Client: How does this minibinder sit on its target, the RNA polymerase sigma-70 factor from Bacteroidota?

Starting design: SLMTEQEVIDTFWELYDAVMAAMAAEKKIRAGEGSLAENKRRYRYYRRRAGRLYQRVKAQAELQQ

Target: MQPLAAIQERISCGDEQALAELCRLLHRKLEQFAHTLVRSRELAEEIVEDVFVKLWYNRQHITTIDNLSVYLYVAVKNQSLNTLSRKAKELVTASYDQLDITLTHTTADPHDQLVSAEMMQRMYDVVEALPPRCKMIFKLIREDGLSYKEVASILSISVNTIDAQMAIAVKRIAAALELTRPQKLF

Consultant: Its first helix lies along a largely hydrophobic, helical surface. Binder F12 and W13 meet the patch around target V170, while binder Y16, V19, M20 and M23 cover the region around target M120 and M123. Binder D17 forms a salt bridge with target R142, and the second helix adds contacts through its R47 and Y54. All structures here, and all verdicts on binding, are computed rather than measured. Each trial is compared with the parent sequence, the best design so far.

Client: What happens with W13→E + Y16→M in the binder?

Consultant: The modelled interface deteriorates. Both original rings touch target F138, with binder W13 also reaching target M166 and binder Y16 reaching target M123. The variant cannot be placed reliably, so its contacts are unknown, and neither substitution can be blamed alone.

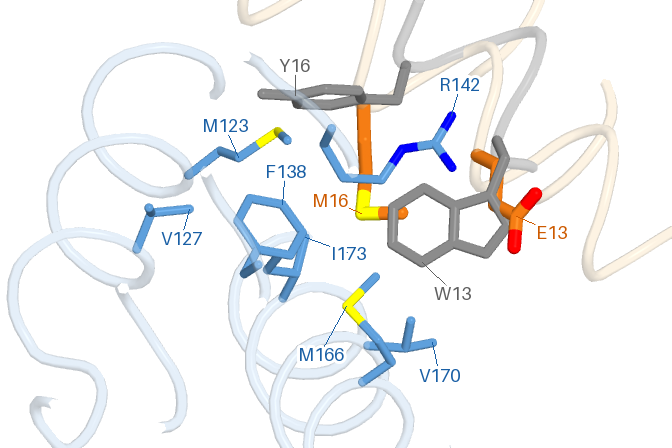
W13→E + Y16→M near target M123, F138 and R142, with old side chains gray, new ones orange and target residues blue. In every panel, a dashed line is a polar contact in that particular model; a bond that most other predictions lack is treated as absent in the text.

Client: And R48→E?

Consultant: The modelled interface is essentially unchanged, so the parent sequence stays. Neither residue at this second-helix position keeps contact with the target, which may be why reversing the charge is tolerated.

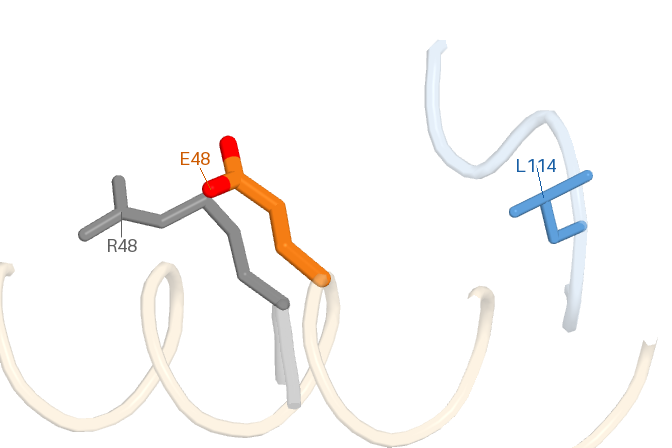
R48→E, shown with target L114.

Client: What about F12→N + K27→I?

Consultant: With this pair, the modelled interface deteriorates. Binder F12 rests against target V170, I173 and A174, whereas binder K27 has no lasting partner. Small, polar asparagine plausibly suits that greasy patch poorly, but the variant's placement is uncertain and the two effects cannot be separated.

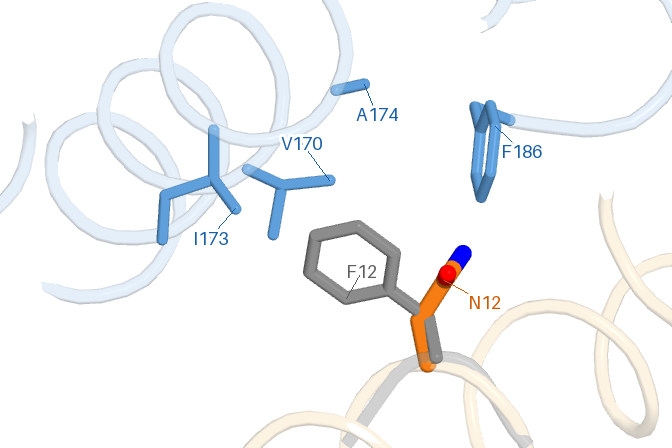
F12→N near target V170, I173 and A174, with the variant overlaid on the earlier design's pose.

Client: Does Q60→V matter?

Consultant: The modelled interface holds level, and the substitution is not kept. Neither side chain engages the target from this spot on the second helix. Binder R47 loses its hydrogen bond to the backbone of target V115, at no evident cost.

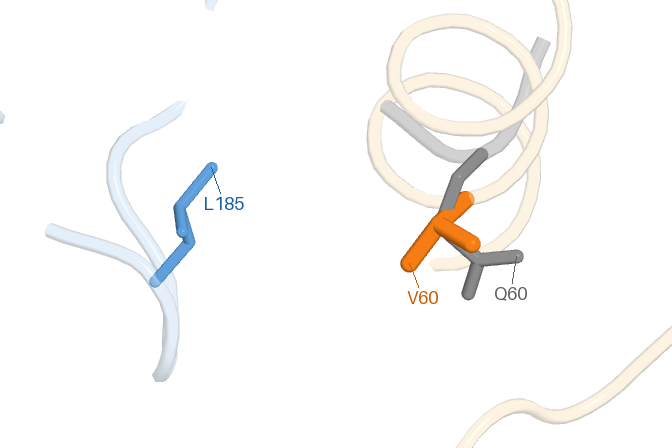
Q60→V, shown with target L185.

Client: How does L15→W fare?

Consultant: The modelled interface deteriorates sharply. Binder L15, on the first helix, lies against target L177. Tryptophan may be too bulky for that space, though there is no dependable model of the variant complex to confirm it.

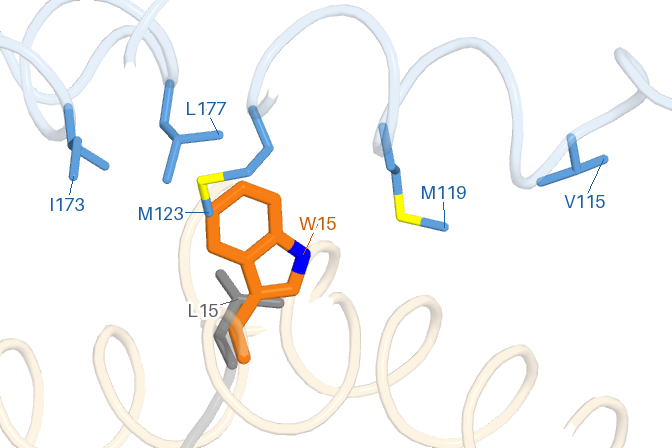
L15→W among target M119, M123 and L177.

Client: What comes of E5→R + F12→Y?

Consultant: The modelled interface improves, and this becomes the parent sequence. Binder position 5 has no stable contact before or after. Binder Y12 retains the ring's contacts with target V170, I173 and A174 and adds target L179. Elsewhere, binder L15 gains target M123, while binder Y54 loses a hydrogen bond to the backbone of target L177. The extra packing may help, but this trial isolates neither substitution.

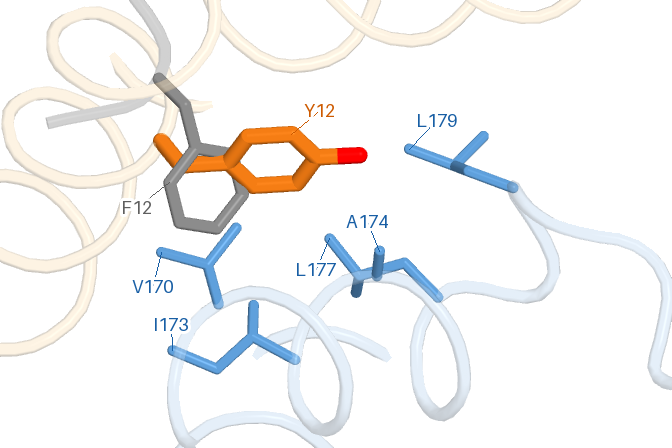
F12→Y beside target V170, I173, A174 and L179.

Client: And W13→G on that background?

Consultant: The modelled interface improves greatly, so glycine joins the parent sequence. Tryptophan contacts target F138, R142, M166 and V170, whereas glycine only grazes R142. However, binder I9, a helical turn away, now settles against target M166, A167 and V170. The likely reading is that the large ring, for all its contacts, keeps the helix from seating closely.

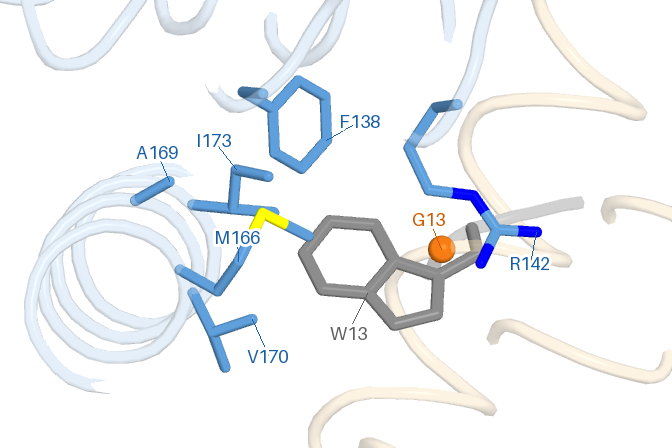
W13→G facing target F138, R142, M166 and V170.

Client: What does Y12→L do?

Consultant: The modelled interface deteriorates, and tyrosine stays. Leucine holds on to target V170 but loses I173 and A174, suggesting that it cannot span the patch as a ring does. A salt bridge present in the current parent sequence, from binder R5 to target D163, also disappears.

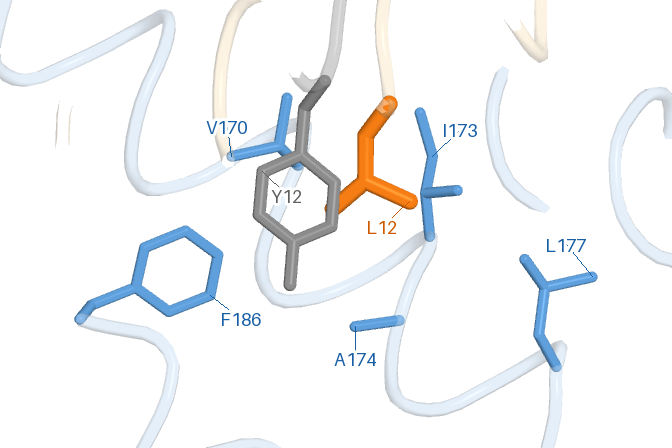
Y12→L beside target V170, I173 and A174.

Client: How about E26→H?

Consultant: It makes little difference to the modelled interface and is not carried forward. Binder E26 touches and hydrogen-bonds to H105 in a target loop; histidine leans on target L103 instead. With binder M23 and R48 also gaining contacts, the exchange may simply balance out.

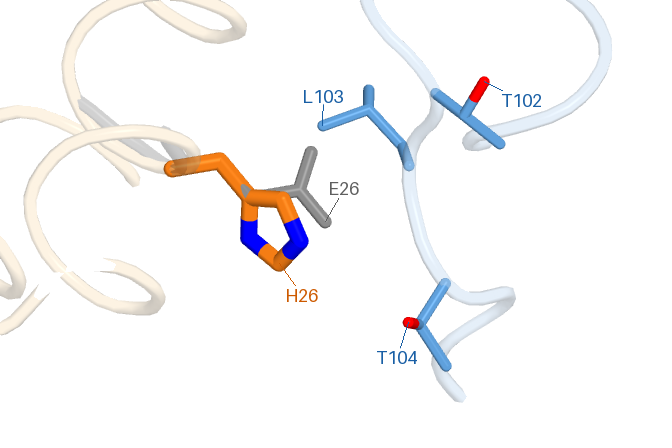
E26→H near target T102, L103 and T104, with the old binder overlaid on the new pose.

Client: What is the result of G13→D?

Consultant: Here the modelled interface deteriorates severely. Where glycine hardly reaches target R142, aspartate presses against it and forms a salt bridge. Yet binder I9 loses target M166, and binder E26 loses target H105. A favorable charge pair apparently cannot compensate for putting a side chain where the helix needs to come close.

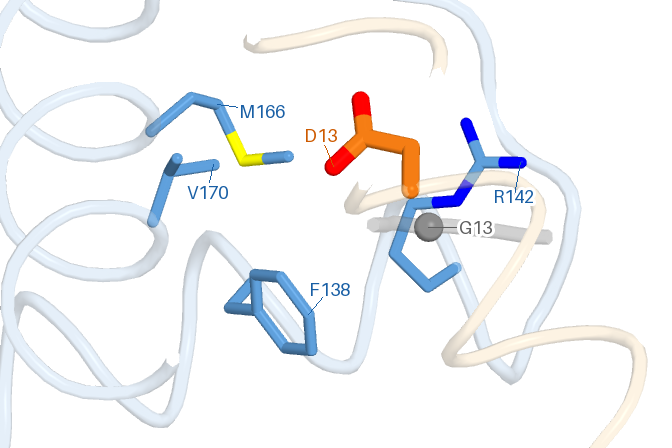
G13→D facing target F138, R142 and M166.

Client: And Q6→R + V19→F?

Consultant: The modelled interface is comparable, so neither is adopted. Binder Q6 only brushes target Y148 and D163, while arginine rests on Y148. Phenylalanine keeps valine's contacts with target M120 and M123 and adds V115 and M119, but binder E26 parts from target H105. Broader contact brings no net predicted gain.

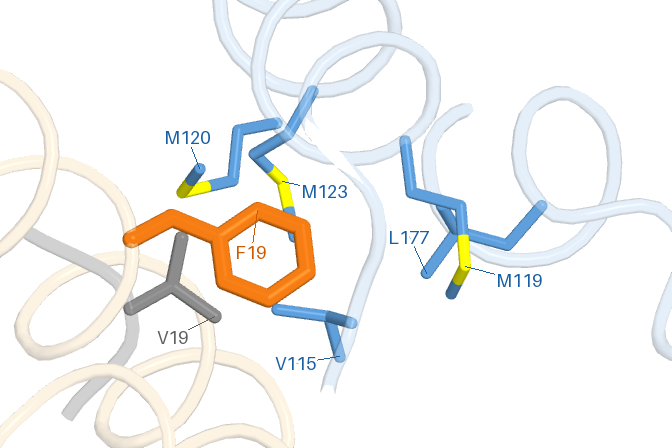
V19→F among target V115, M119, M120 and M123.

Client: What follows from D10→Y + E62→R?

Consultant: No real shift appears in the modelled interface, and the parent sequence stands. Binder position 10 skims target R142 with either residue, and binder position 62 stays uninvolved. Binder E14 gains a salt bridge to target R142, while binder E26 loses target H105.

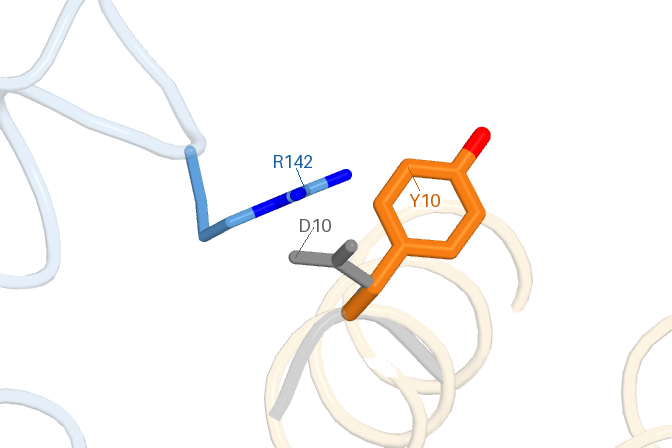
D10→Y, shown with target R142.

Client: How does Y16→F compare?

Consultant: The modelled interface stays about even, so tyrosine remains. Phenylalanine touches the same target residues, M123, V127, F138, R142 and E143, without the hydrogen bond to E143. Binder E26 again loses target H105. The ring seems to matter more than its hydroxyl.

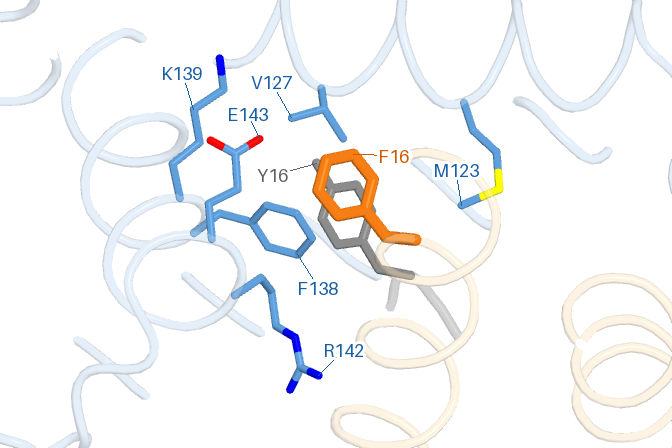
Y16→F among target M123, V127, F138 and E143.

Client: What about Q6→R alone?

Consultant: It leaves the modelled interface much as it is and is not kept. Glutamine's faint contact with target Y148 and D163 gives way to no persistent contact, so arginine's packing in the paired trial does not recur.

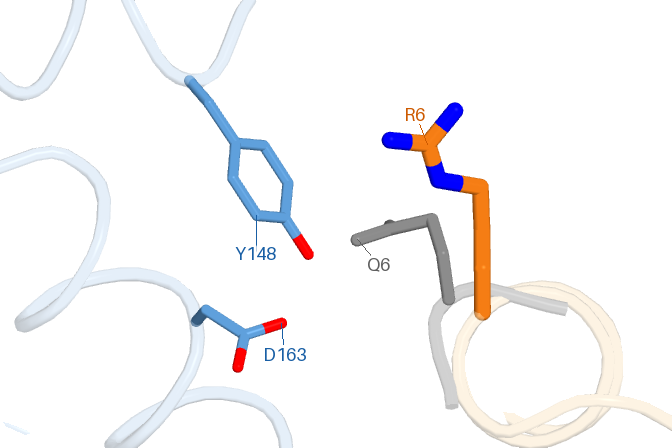
Q6→R, shown with target Y148 and D163.

Client: And G13→K?

Consultant: The modelled interface deteriorates by a wide margin. Unlike glycine, lysine lies against target R142 and M166 and hydrogen-bonds to target Y148, but it brings a positive charge close to that arginine. Binder I9 loses target M166 and A167. Repulsion may contribute, although crowding better explains why tryptophan, aspartate and lysine all fall far behind glycine.

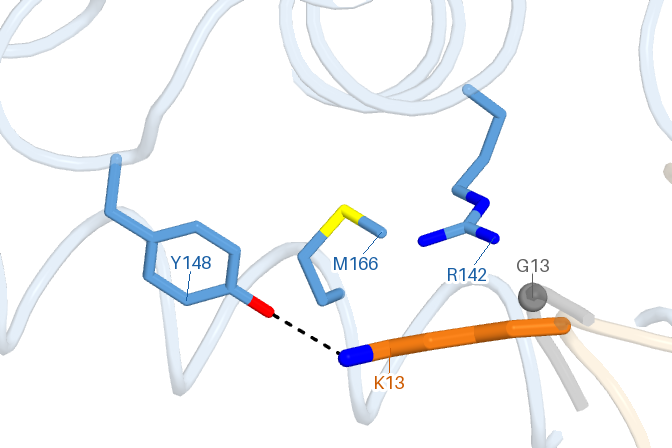
G13→K facing target R142, Y148 and M166.

Client: Which design ranks highest overall?

Consultant: The one carrying E5→R + F12→Y + W13→G. Its modelled interface improves greatly on the start and is predicted with confidence.

Its sequence: SLMTRQEVIDTYGELYDAVMAAMAAEKKIRAGEGSLAENKRRYRYYRRRAGRLYQRVKAQAELQQ

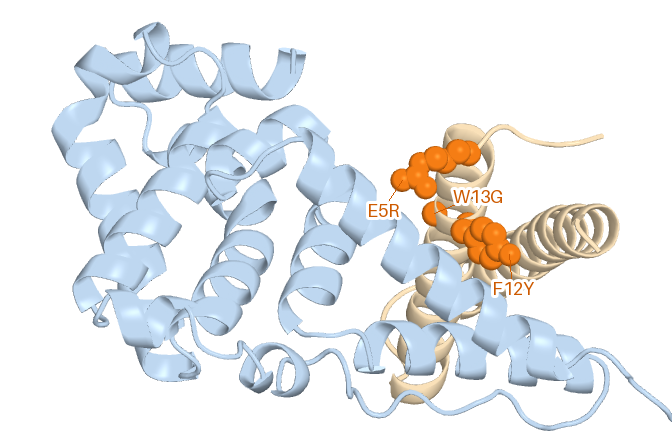
The whole final complex, with the target pale blue, the binder pale orange and side chains that differ from the start as orange spheres.

Client: So what does this target want from a binder?

Consultant: The predictions favor a closely seated first helix, with glycine at binder position 13 and hydrophobic binder I9 against target M166, A167 and V170. They favor an aromatic ring at binder position 12, spanning target V170, I173 and A174, and accept tyrosine or phenylalanine at binder position 16, beside target F138. Binder L15, V19, M20 and M23 continue the hydrophobic face over target M120, M123 and Y124, supported by R47 and Y54 on the binder's second helix. Salt bridges join binder R5 to target D163 and binder D17 to target R142, though neither is tested alone.

The predictions argue against bulk or charge at binder position 13, tryptophan at 15 and giving up the ring at 12. Peripheral substitutions mostly change little, and added contacts seem to count for less than letting the helix fit.